A tryptophan, on a helix near the N-terminus of a bacterial protein-L-isoaspartate O-methyltransferase, marks the middle of this binding site.

Target sequence: MGIKKFLLDGQSENGNLIYKKMLMWLNNPKRVKYNNPDRLVQASGIQSGQTVLEIGCGSGFFTVSASKILGDEGKLYSIDIHPLAVEETQKKVDQLELKNVIVKKEDAMKSSFGDSMFDLVLLYGVVPAPVIPMKDISREIYRVLKPGGIYAIWTLSPFWSPCTALKCASFEKMKKLNGVFRLRKVNYPNQ

Starting minibinder, 63 residues: VSLKERIEYAKEGRKLVDEMLEILKASGLKFDVDLPAFKRIMSAPDNPNVLPQAFFVIAGYNA

Structure prediction before any mutation:
């Protein structure tokens, strides 16, 4: 068993113990002082009424902020491959009665979503991770984004750049805002 | 956020990293770690993201 499956597939008791410790950190109330979720989600350009995909819901830390901005006319799909993340986020959604959120266990690289479904995709706190090849996830994000839709990326690594995402699909780099990279889905120019 | 608060928050994170490493040792998995990167992450006394960064280093460099 490789360490990636051990930590992330939800099938190992010890892998799940490790993941629960990550969720404890993600749920620490002090985290807001260091990673303000309202500011980071606002920096994506999210707007009321949009249909948004959140990849890597974790503890639901950003899920709550995105749901509030989207309002009753918007919809948030919040996904994670780890069943404990889905469970924790679903608990928050239920406790806060967030009616515009659907939480699902999904593989973001082979999602069940249709083409051109989302105005915005949030990839917050997920990369860099070799278990998630940037090429594969960025191609899937390109597919599910509407034309002109935004791929917003925030990372815990200070040296990360969106170079691979820009090379693998037709994205235009927008101005970075509050540490959030933003890539707009564009059509290819003519041949 | 004061330096004292940042140091205490980082200590909480490092404690969780140590617990994570004990569980990994007990599991018997073979894995490599980018030791210089891991040491940089753990040696910063006020790193508020020590746990997720350590997690990504361990998960990311074991192919």
């Amino acid at each position: 068993m490789g360490i990636k499956k051990f930590l992330l597939d939800g099938q190992s008791e010890n892998g799940n113990l490790i993941y629960k410790k990550m969720l404890m950190w993600l749920n620490n109330p002090k985290r807001v002082k260091y990673n303000n979720p309202d500011r980071l989600v606002q920096a994506s350009g999210i707007q009321s009424g949009q249909t948004v995909l959140e990849i890597g819901c974790g503890s639901g830390f950003f899920t709550v902020s995105a749901s509030k901005i989207l309002g009753d006319e918007g919809k948030l799909y919040s996904i994670d491959i780890h069943p404990l993340a889905v469970e924790e986020t679903q608990k928050k959604v239920d406790q806060l009665e967030l009616k515009n959120v659907i939480v699902k266990k999904e593989d973001a690289m082979k999602s069940s979503f249709g083409d051109s479904m989302f105005d915005l995709v949030l990839l917050y706190g997920v990369v860099p991770a070799p278990v998630i090849p940037m090429k594969d996830i960025s191609r899937e994000i390109y597919r599910v984004l509407k034309p002109g839709g935004i791929y917003a990326i925030w990372t815990l690594s200070p040296f990360w750049s969106p170079c691979t995402a820009l090379k693998c699909a037709s994205f235009e780099k927008m101005k970075k805002l509050n540490g959030v990279f933003r890539l707009r889905k564009v059509n290819y120019p003519n041949q | 956020v004061s330096l004292k608060e940042r140091i205490e928050y980082a200590k909480e994170g490092r404690k969780l990293v140590d617990e994570m490493l004990e569980i990994l040792k007990a599991s018997g998995l073979k894995f490599d770690v980018d030791l210089p990167a891991f040491k940089r992450i753990m040696s910063a006394p006020d790193n508020p993201n020590v746990l997720p960064q350590a997690f990504f280093v361990i998960a990311g460099y074991n192919a």

Every structure and every effect on binding described here is computed rather than measured. The binder lays its helices 1 and 3 against that tryptophan, W25. To one side the target offers a hydrophobic patch that includes F6, I18 and M22; to the other it offers K30 and Y34, while its loops around A129 and L156 meet binder helix 3. Edits are always to the binder, and each design is made from the best design so far.

The first design combines P52Y and I58L in helix 3 with N62L in the tail. P52 rests on target M22, W25 and L156, while I58 grazes target I3 and N62 lies against it. This binder is predicted to engage the target about as tightly as the start, which is kept. Y52 hydrogen-bonds to the backbone of target G125 and keeps L156 but leaves M22 and W25, and L62 finds no steady partner. Gains and losses may cancel.

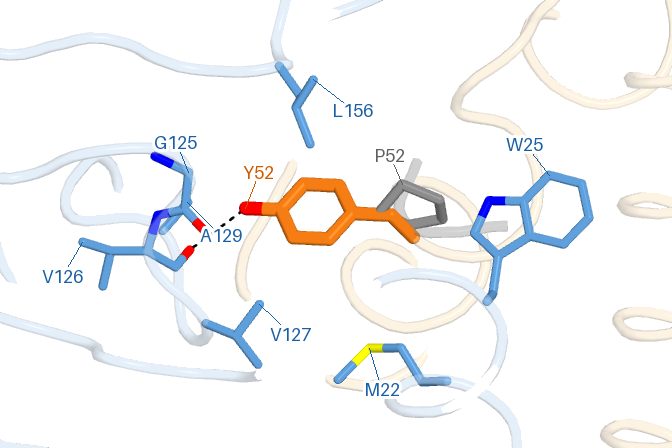
P52Y near target M22, W25, G125 and L156, with the old side chain gray, the new one orange and target residues blue. These views use one predicted model apiece and draw its polar contacts as dashes; some don't hold up in repeat predictions, and the text doesn't count them.

Next come R6L and M20R in helix 1 and A59V in helix 3. R6 lies on target Y34, M20 on I18, and A59 just reaches K4, L7 and V131. With these edits, predicted binding gets much worse. The binder cannot be placed reliably, so its new contacts are unknown. A charged arginine facing the hydrophobic patch is one plausible cause.

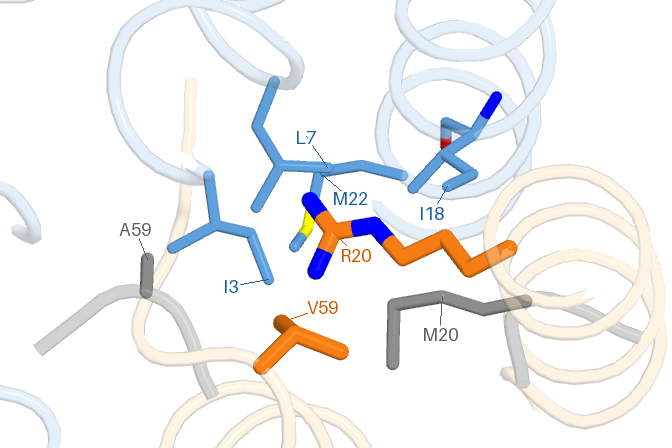
A59V and M20R, laid onto the earlier design's pose, near target I3, L7, I18 and M22.

S27A, in helix 1, is paired with L51A, in helix 3. S27 touches target F6, and L51 sits against M22 and W25. The pair seems to enhance predicted affinity greatly, and both edits are carried forward. A27 keeps F6 and A51 keeps W25, while binder L16 now reaches target M22 and binder P52 reaches L26. A smaller residue at 51 may let the helices settle around the tryptophan, though this design does not separate the two edits.

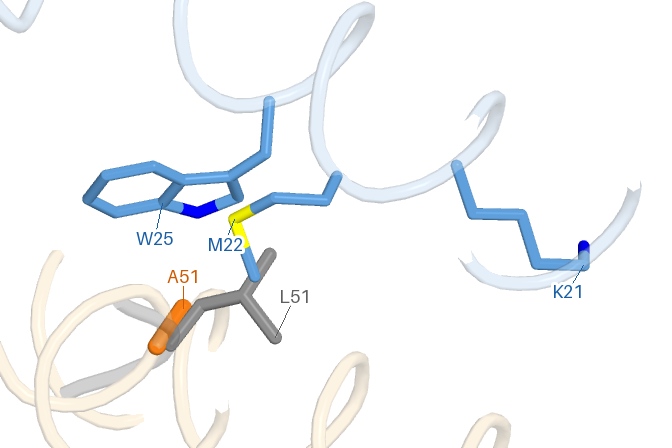
L51A beside target K21, M22 and W25.

Another design makes R6W in helix 1 and L29R and N49L in loops. R6 contacts target Y34, L29 covers I3 and F6, and N49 meets L156. Here the call is that predicted binding is sharply down. The pose shifts, with W6 and L49 both on Y34 and R29 hydrogen-bonding to the backbone of target M1. That bond probably cannot repay the packing lost at target I3, L26 and L156.

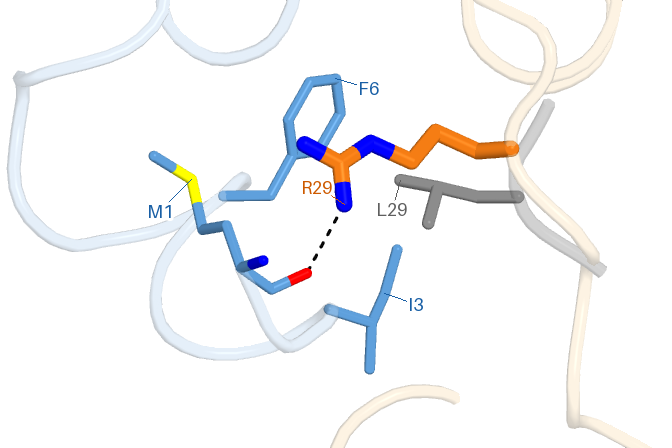
L29R beside target M1, I3 and F6.

R6Q and Y9K both alter helix 1, where R6 touches target Y34 and Y9 spans W25, K30 and Y34. On this prediction, they would make binding much weaker. Both new residues still reach Y34, and K9 keeps W25, but binder E12 loses its salt bridge to target K30. Replacing a ring with a positive charge near that lysine may spoil both packing and electrostatics.

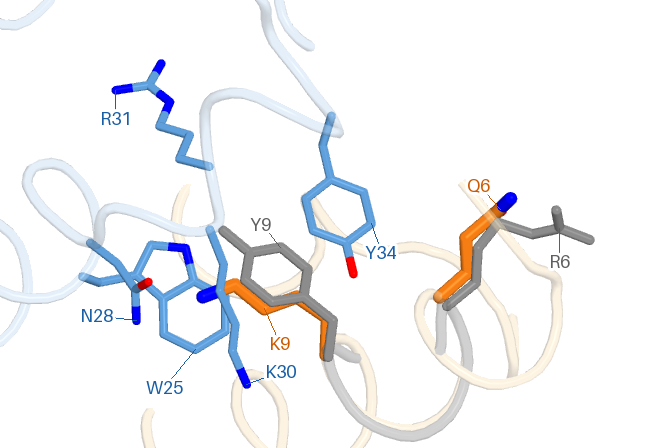
Y9K and R6Q among target W25, K30, R31 and Y34.

G13I in helix 1 comes with the loop edits F31W and P48V. G13 skims target W25, F31 skims I3, and P48 leans on Y34. The binder bearing them is expected to engage far less tightly than the best design so far. No dependable pose emerges. Glycine may leave room for W25 that a branched side chain takes away, but the loop edits could also be responsible.

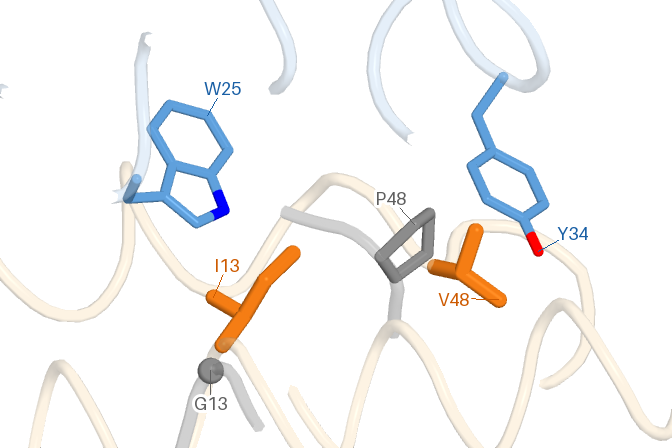
P48V and G13I with target W25 and Y34.

Within helix 3, A51G changes the residue on target W25, and F56W the one on G125, V126 and A129. When it comes to this pair, modelled binding gets worse. G51 has no stable contact, and W56 keeps only A129. Glycine removes a packing methyl group and tends to loosen helices, while tryptophan may be too broad for the target loop.

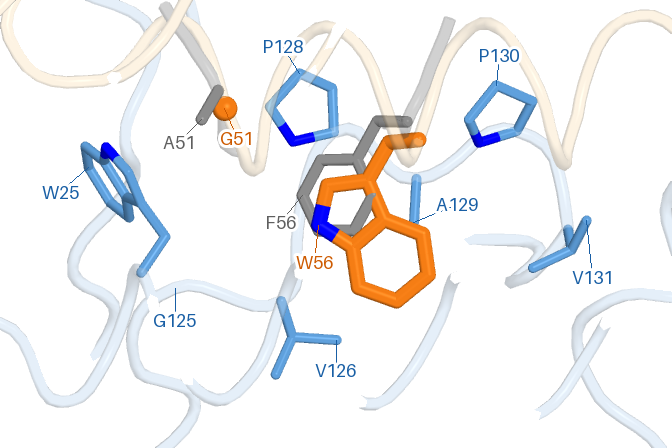
F56W and A51G near target W25, G125, V126 and A129.

R6F in helix 1 accompanies Q53Y in helix 3. R6 rests on target Y34, and Q53 hydrogen-bonds to the backbone of L156. Together they seem to diminish computed affinity greatly. F6 stays on Y34, although binder E5 loses its backbone hydrogen bond there, and Y53 lies against target P128 and S157 without the bond to L156. The new ring contacts appear a poor exchange for those polar ones.

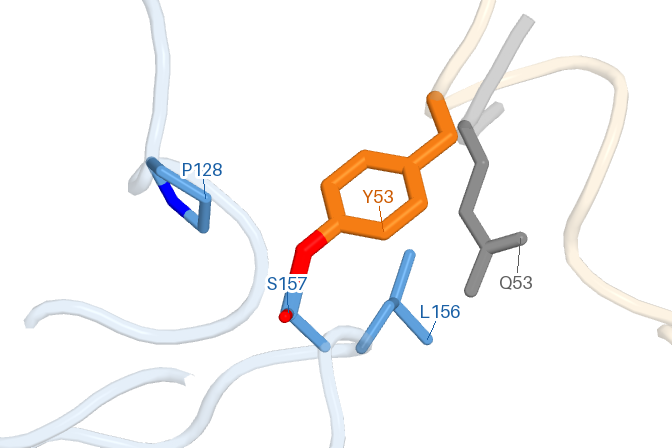
Q53Y beside target P128, L156 and S157.

E12D shortens the helix 1 residue that forms a salt bridge with target K30, and P48M replaces the loop proline on Y34. The computed verdict is that binding is far down. D12 keeps the bridge and touches W25, but M48 only brushes Y34 and N35, and contacts from binder L16 to target M22, N49 to L156 and P52 to L26 disappear. Losing the proline's rigidity may unsettle the start of helix 3, or the shorter acid may pull helix 1 out of position.

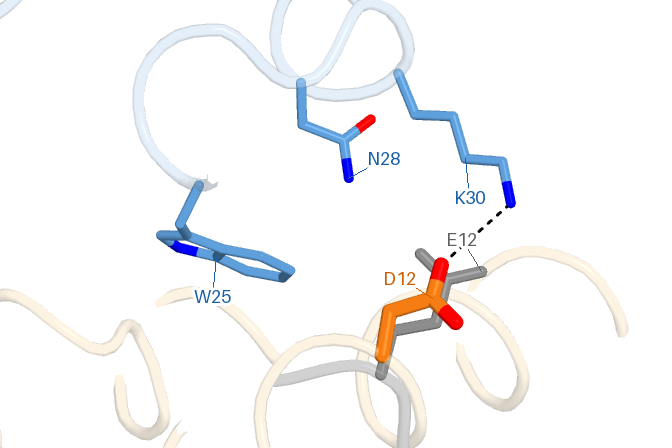
E12D near target W25, N28 and K30.

Y9G is made together with K30D. In helix 1, Y9 lies across target W25, K30 and Y34, whereas the binder's own K30, in a loop, hardly reaches target I3. These edits would make predicted binding much weaker. G9 retains only a glancing contact with Y34, and binder L16 and P52 lose target M22 and L26 respectively. The missing ring, with a more flexible helix, is the likelier cause.

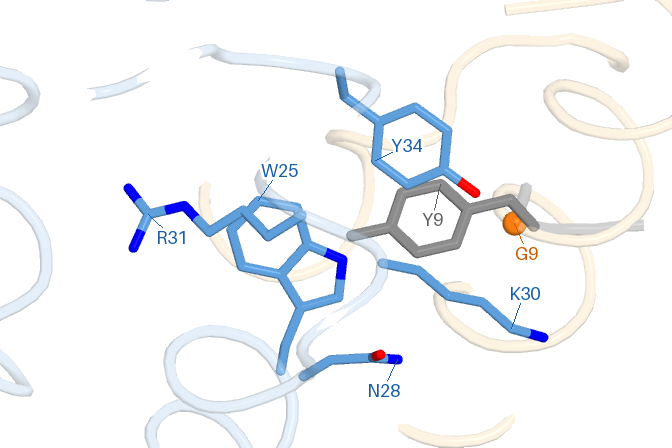
Y9G among target W25, N28, K30 and Y34.

The next design makes R14K and A27S in helix 1 and P52Q in helix 3. R14 has no steady partner, A27 touches target F6, and P52 meets L26 and L156. This binder is predicted to engage more tightly than the best design so far and takes its place, with all three edits carried forward. K14 stays clear of the target, and the restored S27 keeps F6 while hydrogen-bonding to target N14. Q52 holds the proline's partners, adds M22 and hydrogen-bonds to W25. Polar bonds added without sacrificing packing plausibly explain the gain.

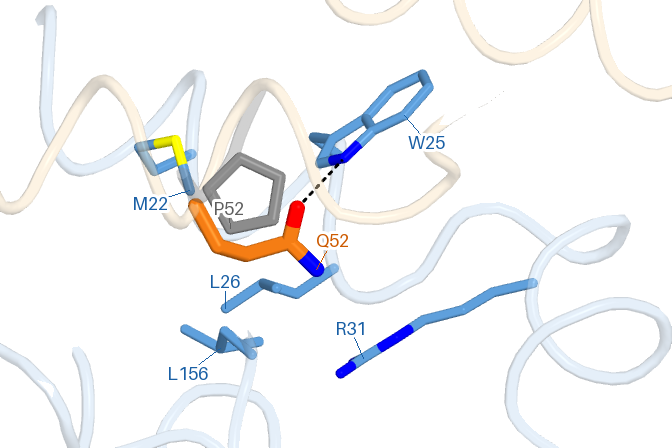
P52Q among target M22, W25, L26 and L156.

I23F in helix 1 is combined with F56I in helix 3. I23 nestles among target N14, L17, I18 and K21, and F56 now covers V126, A129 and L156. The combination appears to reduce modelled affinity severely. F23 keeps only N14 and I18, I56 keeps only A129, and binder S27 loses its hydrogen bond. Both positions remain hydrophobic, which suggests that shape matters at one or both.

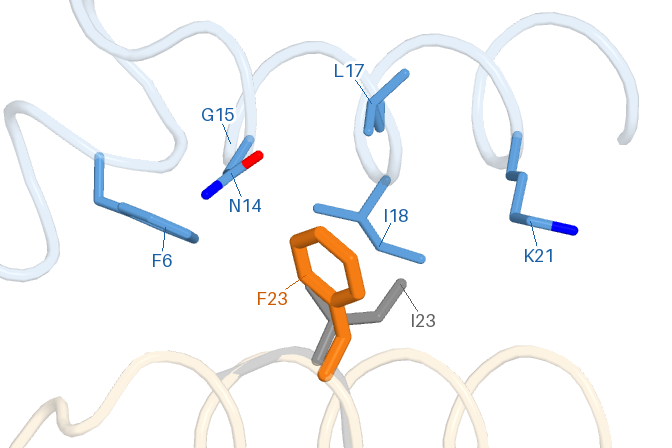
I23F among target N14, L17, I18 and K21.

G13V in helix 1 joins Q53W and F55V in helix 3. G13 is just within reach of target W25, Q53 bonds to the L156 backbone, and F55 sits among L7, L8, I18, Y19 and M22. The call here is that expected binding is steeply down. In a shifted pose, V13 still only skims W25, W53 trades its hydrogen bond for packing along target L156 to F159, and V55 touches just M22 and W25. Valine is probably too small to fill the hydrophobic patch as the ring does.

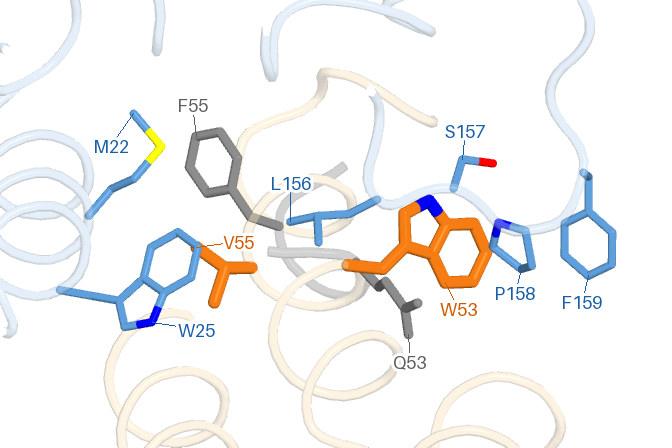
F55V and Q53W near target M22, W25, L156 and F159, with the old binder laid onto the new pose.

E5H and Y9F both fall in helix 1. E5 makes a backbone hydrogen bond with target Y34, and Y9 contacts W25, K30 and Y34. On this prediction, binding would be about the same, and neither edit is kept. H5 preserves the backbone bond, while F9 holds the tyrosine's partners and adds target N28 and R31. Set beside the lysine and glycine variants, this suggests that the ring matters more than its hydroxyl.

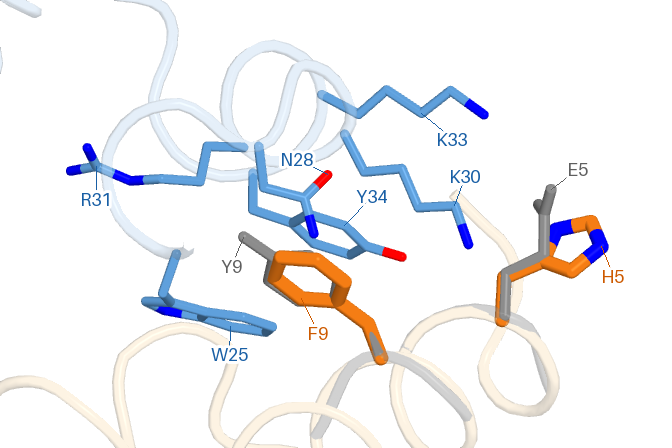
Y9F and E5H near target W25, K30, K33 and Y34.

L16V alters the helix 1 residue lying on target K21, M22 and W25, and G60D a helix 3 position at the fringe of P130 and V131. The resulting binder is expected to hold the target less tightly than the best design so far. V16 reaches only W25, D60 rests on P130, and binder F56 loses target V126. Valine's shorter reach may be the cost, as may a charge beside a nonpolar loop.

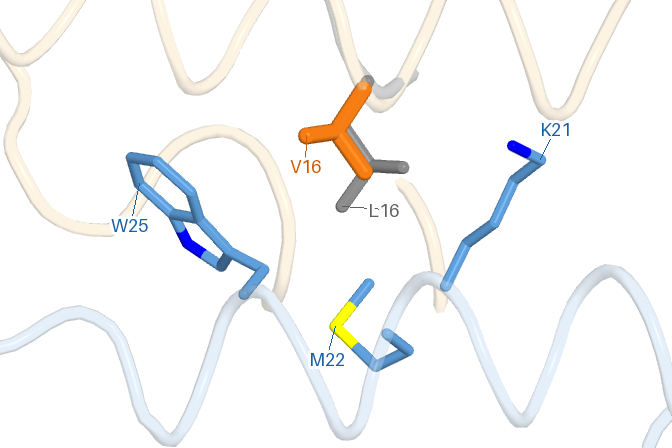
L16V beside target K21, M22 and W25.

R6M in helix 1 is paired with A59Y in helix 3. R6 lies on target Y34, and the backbone of A59 hydrogen-bonds to that of target K4. With this pair, computed binding gets much worse. M6 keeps Y34, while Y59 presses on target L7 and L8 without the backbone bond, and binder S27 loses its bond to N14. The large ring may wedge the target's first helix away.

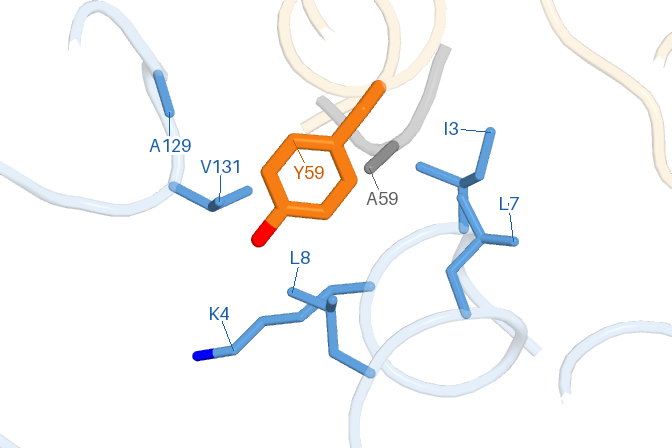
A59Y near target K4, L7, L8 and V131.

S27Q in helix 1 comes with the loop edits K30L and N49W. S27 touches target F6 and bonds to N14, binder K30 grazes I3, and N49 meets L156. The set seems to lower predicted affinity greatly. L30 and W49 keep the same partners, but Q27 lies on F6 and N14 without the hydrogen bond, and binder I23 loses target N14 and K21. Glutamine may crowd this corner, though the contacts only partly explain so large a drop.

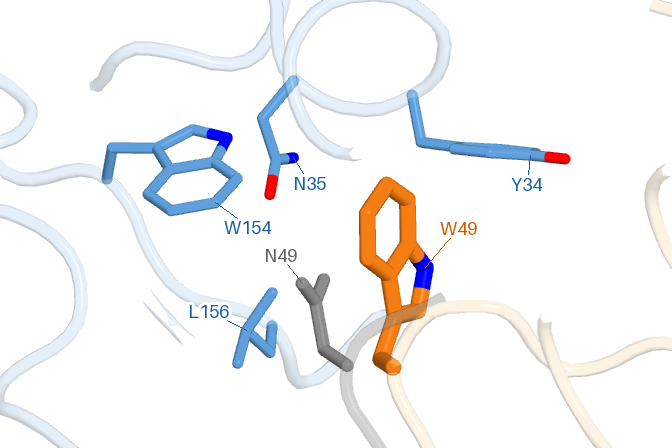
N49W among target Y34, N35, W154 and L156.

V1P and L29M change loops, and L16T changes helix 1. V1 touches target K33 and Y34, L29 covers I3 and F6, and L16 spans K21, M22 and W25. For these edits, the prediction is that binding is down. P1 and M29 keep their partners, the latter adding target M1, but T16 makes only faint contact with K21 and W25, and binder S27 loses its hydrogen bond. As with valine, a short, branched residue at 16 probably cannot replace leucine.

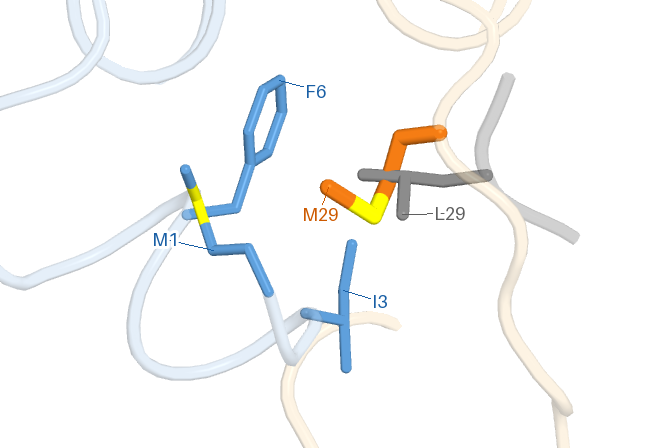
L29M beside target M1, I3 and F6.

The best design overall differs from the start by R14K, L51A and P52Q, and is predicted to bind far more strongly.

Its sequence: VSLKERIEYAKEGKKLVDEMLEILKASGLKFDVDLPAFKRIMSAPDNPNVAQQAFFVIAGYNA

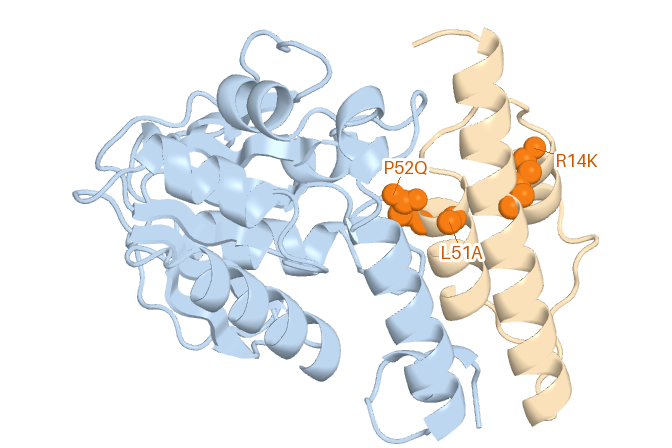
The whole final complex, with the target pale blue, the binder pale orange and the side chains of R14K, L51A and P52Q as orange spheres.

The predictions favor a binder that fits closely around target W25: an aromatic ring at binder position 9, leucine at 16, a small alanine at 51, and at 52 a glutamine that both packs and hydrogen-bonds. Over the target's hydrophobic patch they favor binder I23, L29 and F55, with F56 against the loop at target A129. Polar contacts surround this core, from binder E12 and E19 to target K30 and K21, from S27 to N14, and from Q53 to the backbone of L156.

They disfavor designs with added bulk at binder positions 13 and 59, aromatic rings at 53, shorter side chains at 16 and 55, or positive charge at 9, 20 and 29. Every design that replaces R6 or P48 also fares poorly. Because the edits always come in groups, each single-position preference is an inference, but the broad pattern is that new contacts seldom help predicted binding when they displace existing packing or hydrogen bonds.